Side-chain changes in a minibinder against a cyanobacterial nucleotidyltransferase

Target, a nucleotidyltransferase from Cyanobacteriota: MAKDKQALIDILKAIQQIISYVEDIKKEDLQQDDEKQAAILYRIIIVGEATKRLSPEFRQQYPMIPWREMAGLRDVVIHDYDELDFDILWNVIQVNLPDILPQIQLIFNSLND

Starting minibinder: QPPLTRAEKRRAVRRAKRALQRANGGEDDDFDVDEDEDSDYALDPLAIGMLLLTASKTYKKKPAARPELEPLFRVLLRIRAQQ

All structures and binding effects described here are computed rather than measured.

Trial 1. L52M+K61N gives a large predicted loss against the starting design, which remains the baseline. In the binder's second helix, L52 rests against target I88 and K61 forms a salt bridge with target D80. The variant cannot be placed reliably on the target. Neutral asparagine cannot keep the charge pair, a plausible cause, though the methionine may also contribute.

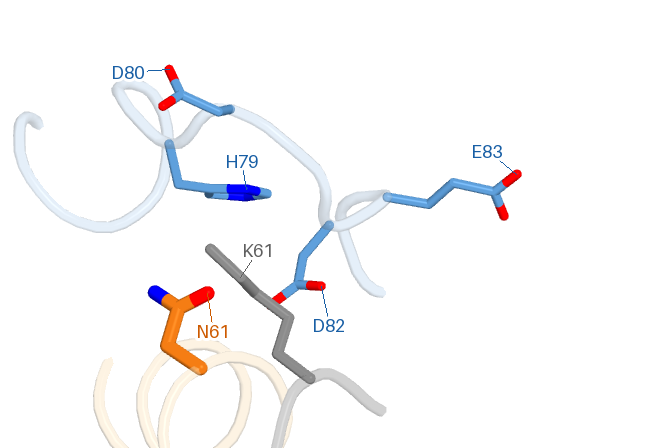
K61N near target H79, D80, D82 and E83, with the old side chain gray, the new one orange and target residues blue. Each close-up shows one of several predicted models, with close polar atoms joined by dashes; the text goes by what most predictions agree on, which may be fewer bonds.

Trial 2. With Y41M+F73N, computed binding goes down sharply. In the baseline, binder loop residue Y41 lies against target P63 and M64, and F73 in the third helix touches target I88. No dependable bound structure emerges with both rings gone. Polar asparagine may be a poor partner for isoleucine, but the two effects cannot be separated.

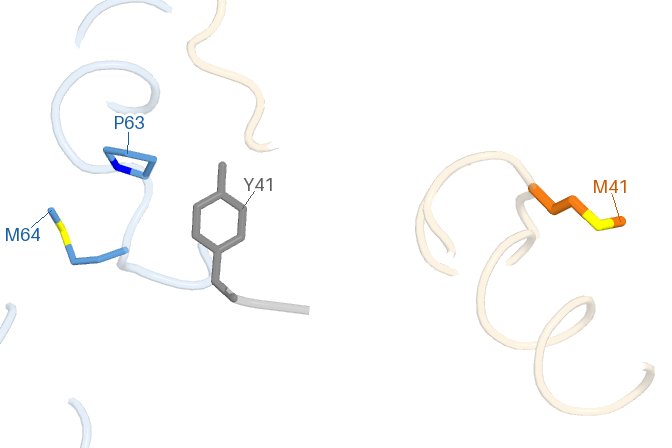
Y41M overlaid on the baseline pose, beside target P63 and M64.

Trial 3. Y41R leaves computed binding about level, so the baseline stands. Arginine keeps the contacts with target P63 and M64 and adds a hydrogen bond to the P63 backbone. Its long carbon stem seems able to substitute for the ring.

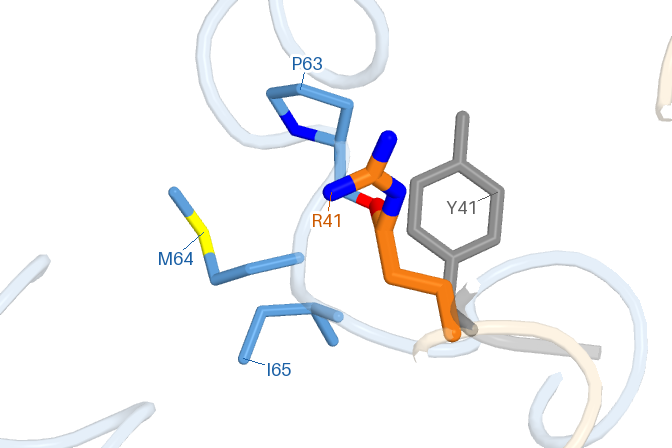
Y41R beside target P63, M64 and I65.

Trial 4. K61E is computed to be strongly unfavorable. An acid replaces the lysine that pairs with target D80, and the binder's placement becomes uncertain. Exchanging attraction for repulsion is the likely cause, and a need for positive charge here also fits trial 1.

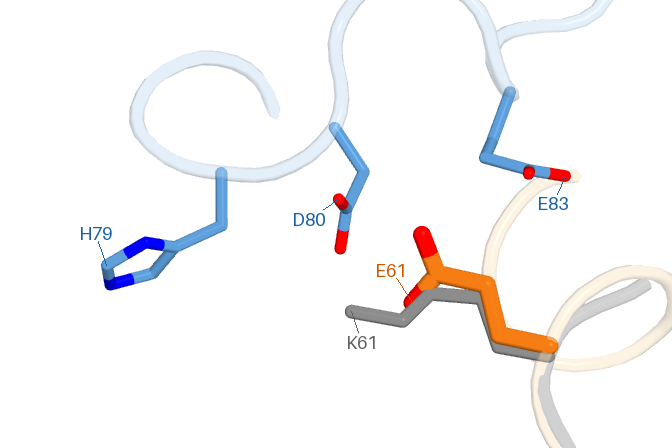
K61E overlaid on the baseline pose, near target H79, D80 and E83.

Trial 5. E35Y+Y41F underperforms in silico. Binder loop residue E35 has no lasting target partner, and phenylalanine removes only the hydroxyl from the ring that meets target P63 and M64. The variant's pose is unreliable, and the old contacts do not explain the loss.

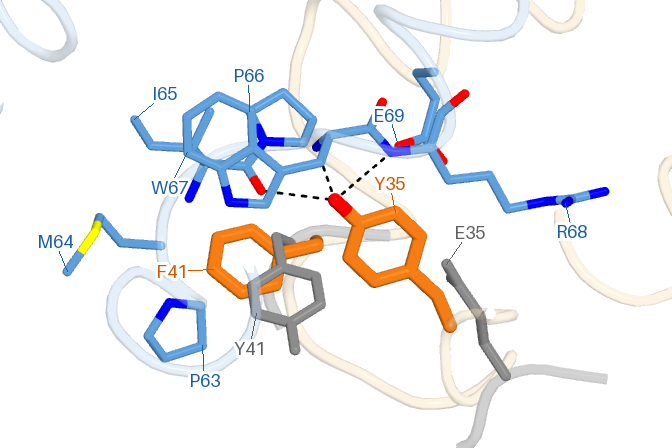
E35Y+Y41F with the target stretch from P63 to E69.

Trial 6. G49N brings a predicted gain and becomes the baseline. Glycine in the second helix only grazes the target, whereas asparagine fits against target I88 and V92 and hydrogen-bonds to target N91 and N96. A small amide appears well suited to this partly polar gap. Elsewhere, binder S56 gains a hydrogen bond to target D85, while binder K17 loses its salt bridge to target E69.

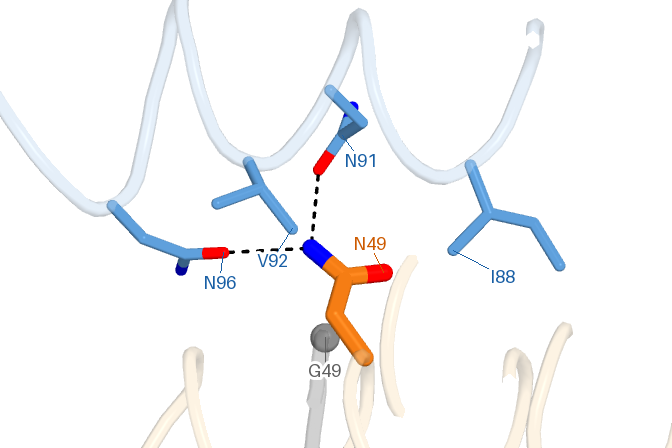
G49N among target I88, N91, V92 and N96.

Trial 7. L46N+M50K sends computed binding far down. Both sit in the second helix, where L46 contacts target P66, E69, M70, V92 and N96, and M50 covers target E69, G72, L73 and V76. The variant has no trustworthy pose. Burying an amide and a charge on this largely nonpolar surface probably costs too much, even with acidic E69 nearby.

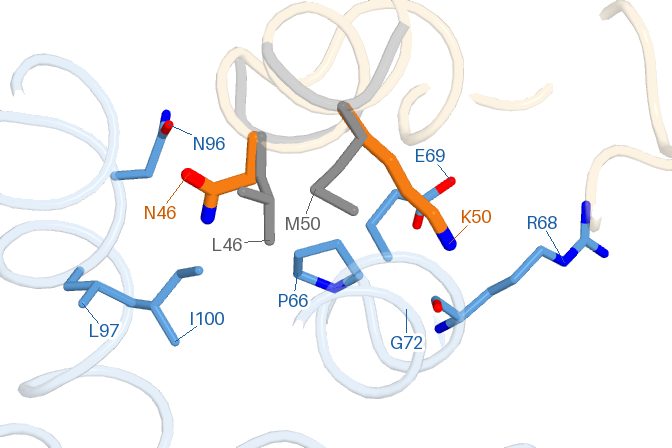
L46N+M50K overlaid on the baseline pose, near target P66, E69, G72 and N96.

Trial 8. D29Y+D32G outperforms the baseline in silico, and both mutations are carried forward. Neither loop aspartate has a steady target contact. The new tyrosine lies against target R68, G72 and D75, the glycine brushes R68, and binder E35 gains a salt bridge to that same arginine. The ring's added surface and a more flexible loop could each help.

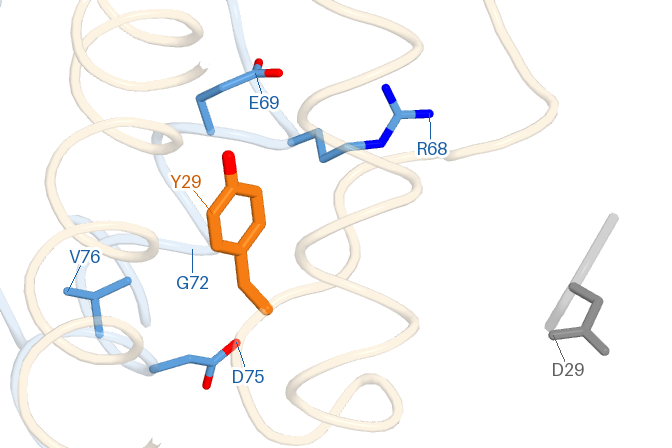
D29Y near target R68, G72 and D75, with the old binder overlaid on the new pose.

Trial 9. D44W+N49W produces a large predicted loss. Binder loop residue D44 sits against target P66, and binder N49 fills the gap beside target I88 and V92. No convincing complex is modelled. Tryptophan may be too bulky at either site, and at 49 it also removes the hydrogen-bonding amide.

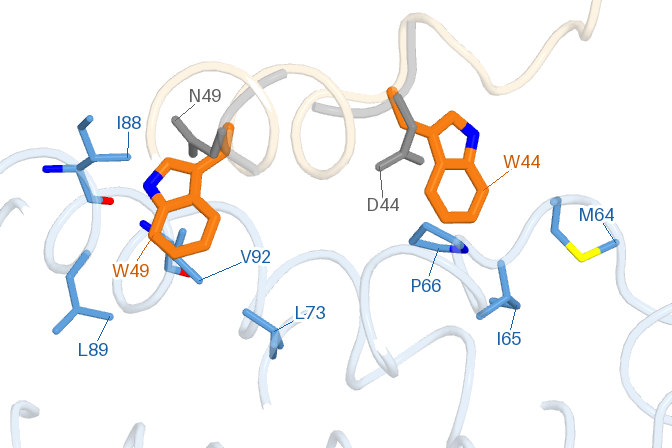
D44W+N49W overlaid on the baseline pose, near target P66, L73, I88 and V92.

Trial 10. L53E+K57Y is computed to be highly unfavorable. In the second helix, L53 touches target V76 and I88, while K57 hydrogen-bonds to the backbone of target V76 and H79. The variant's binding mode is unresolved. An acid among nonpolar side chains could be responsible, as could a rigid ring that cannot mimic lysine's flexible reach.

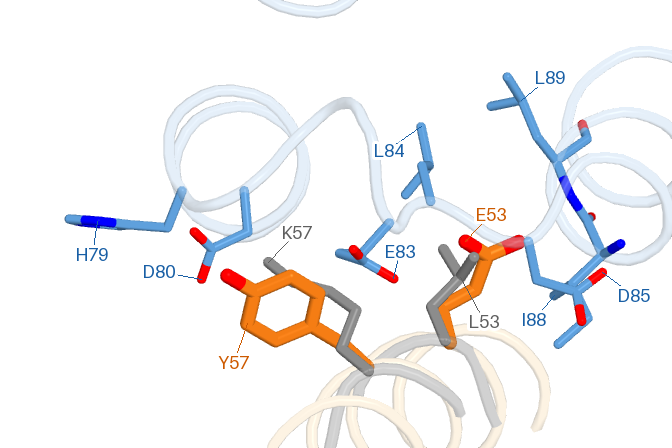
L53E+K57Y overlaid on the baseline pose, near target H79, D80, L84 and I88.

Trial 11. With D28K, computed binding goes down. The loop aspartate only skims target D75 and H79, and lysine finds no steady partner. Neighboring binder Y29 loses contact with target G72, hinting at a shifted loop, but other contacts are gained, so the explanation is incomplete.

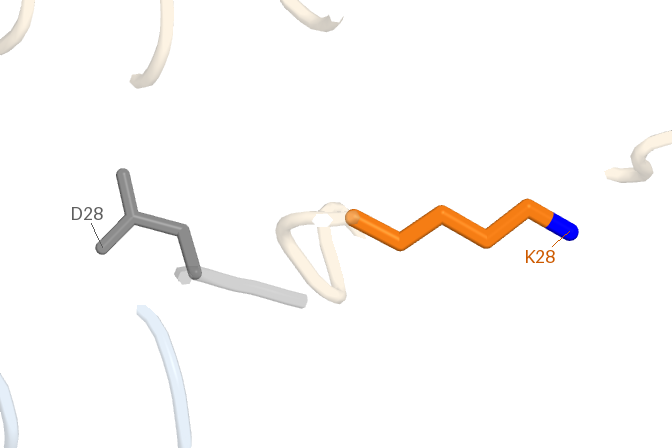
D28K with the old binder overlaid on the new pose and no target residue close enough to draw.

Trial 12. Y41S+M50T underperforms in silico. Serine hydrogen-bonds to the target P63 backbone and touches target M64, I65 and P66. Threonine retains target E69 and L73 but no longer reaches G72 or V76. Reduced coverage at 50 is a reasonable suspect, although neither mutation is tested alone.

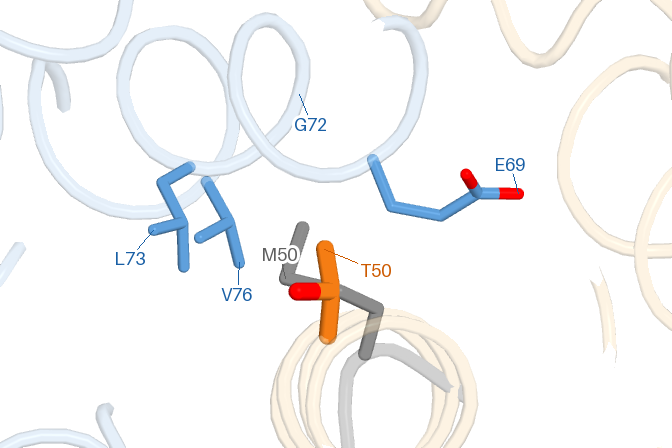
M50T beside target E69, G72, L73 and V76.

Trial 13. N49T+K60R leads to a steep predicted loss. In the baseline's second helix, N49 hydrogen-bonds to target N91 and N96, and K60 to the backbone of target E83. The new contacts cannot be read with confidence. Threonine may be too short to bridge the asparagines, or arginine's broad tip may fit the backbone site poorly.

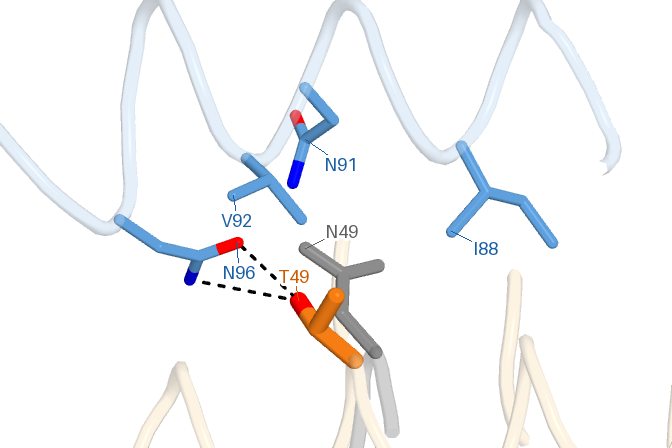
N49T among target I88, N91, V92 and N96.

Trial 14. With Y41R+Y59M, computed binding goes up sharply, and the pair enters the baseline. Arginine now only grazes target P63, where tyrosine met both P63 and M64. Position 59, in the second helix, has no steady target contact before or after. Binder F73 regains target I88, while binder K17 approaches the like charge of target R68. These contacts do not account for so large a gain. Y41R alone made little difference in trial 3, which points toward Y59M or the combination, though that baseline was different.

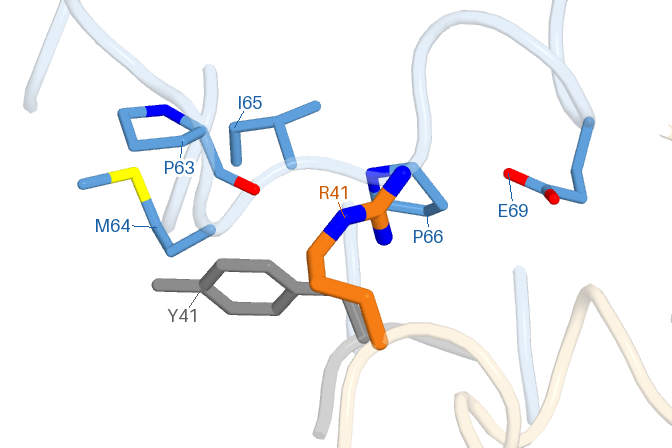
Y41R near target P63, M64, I65, P66 and E69.

Trial 15. G32R+M50I is computed to be unfavorable. Where the loop glycine brushed target R68, arginine presses a second positive charge against it. Isoleucine keeps target E69 and G72 but gives up L73 and V76. Repulsion and, as in trial 12, a shorter reach at 50 are both plausible costs.

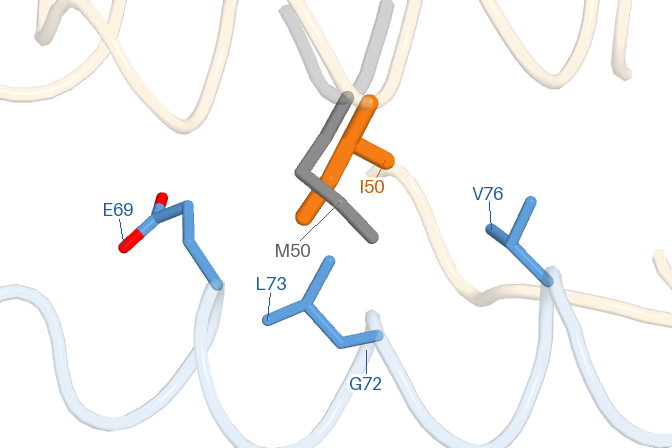
M50I beside target E69, G72, L73 and V76.

Trial 16. M59K underperforms in silico by a wide margin. The methionine has no persistent target contact, yet with lysine the binder cannot be positioned reliably. Interface contacts offer no explanation; position 59 may instead influence the binder's own fold.

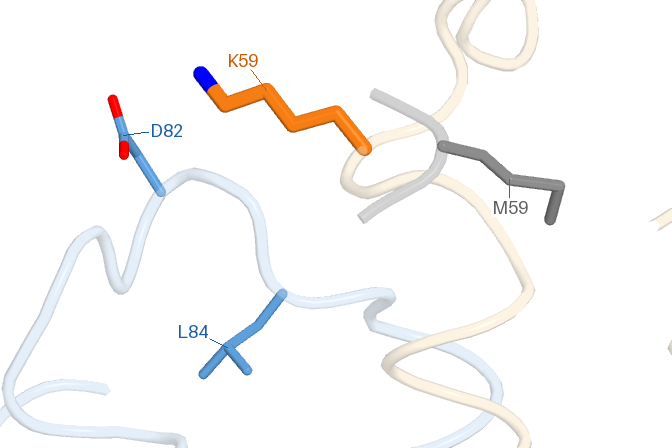
M59K overlaid on the baseline pose, near target D82 and L84.

Trial 17. D30E+R80M gives a large predicted loss. Binder loop residue D30 lightly touches target R68, and R80 in the third helix leans on target N91. The variant's pose is uncertain, leaving open whether the longer acid or the missing arginine matters more.

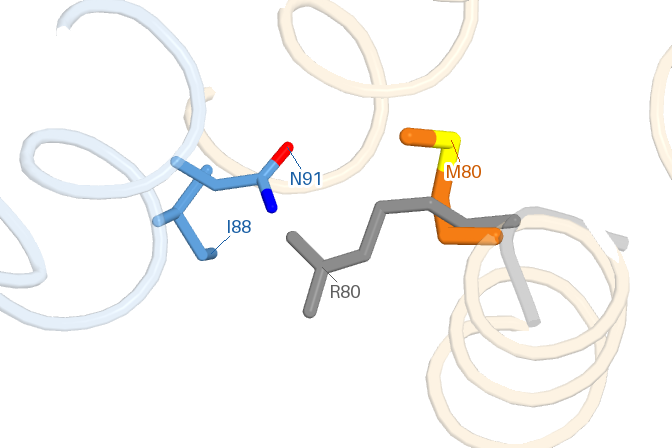
R80M near target I88 and N91.

Trial 18. With L46Y+N49Q, computed binding goes far down. Tyrosine reaches target L97 and I100 but loses V92. Glutamine keeps the hydrogen bonds to target N91 and N96 but loses I88, and binder R80 no longer meets N91. The larger side chains may crowd a snug site, so preserved hydrogen bonds are no guarantee of a good fit.

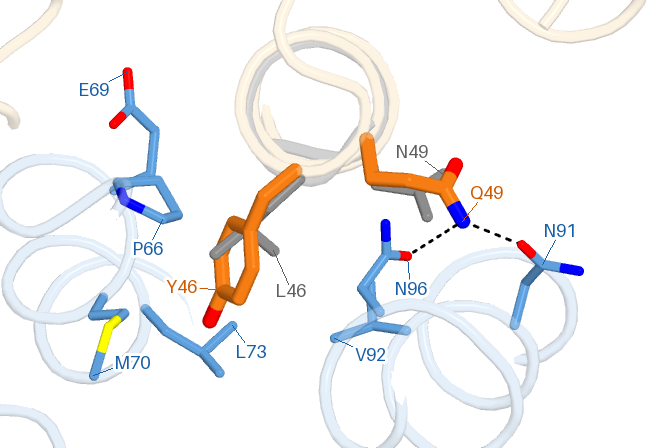
L46Y+N49Q near target P66, M70, N91, V92 and N96.

The best design overall comes from trial 14 and carries D29Y+D32G+Y41R+G49N+Y59M. It far outperforms the start in silico, and its interface is modelled with confidence.

Final minibinder: QPPLTRAEKRRAVRRAKRALQRANGGEDYDFGVDEDEDSDRALDPLAINMLLLTASKTMKKKPAARPELEPLFRVLLRIRAQQ

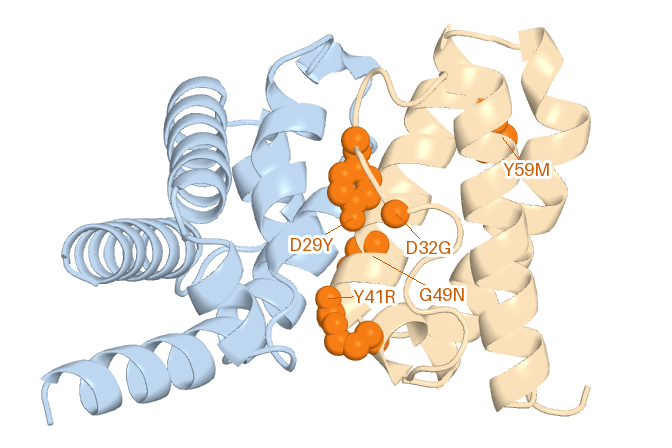
The final complex, with the target pale blue, the binder pale orange and side chains that differ from the start as orange spheres.

The predictions favor an interface built on the binder's second helix. Its nonpolar center has leucine at 46 against target P66, M70 and V92, a long methionine at 50 reaching target L73 and V76, and leucines at 52 and 53 that join binder F73 on target I88. Position 49 favors a compact asparagine bridging target N91 and N96. Farther along, binder K57 and K60 donate hydrogen bonds to the target backbone, and position 61 favors a positive charge facing target D80.

Around this center, the predictions favor binder Y29 with G32 near target R68, which pairs with binder acids E35 and D36. They also favor binder M59 with R41, for reasons the contacts do not reveal. They disfavor glutamate at 61 and lysine at 28 or 59. Paired mutations suggest, less firmly, avoiding polar or charged residues at 46, 50 and 53, shorter side chains at 50, extra bulk at 46 and 49, and a positive charge at 32.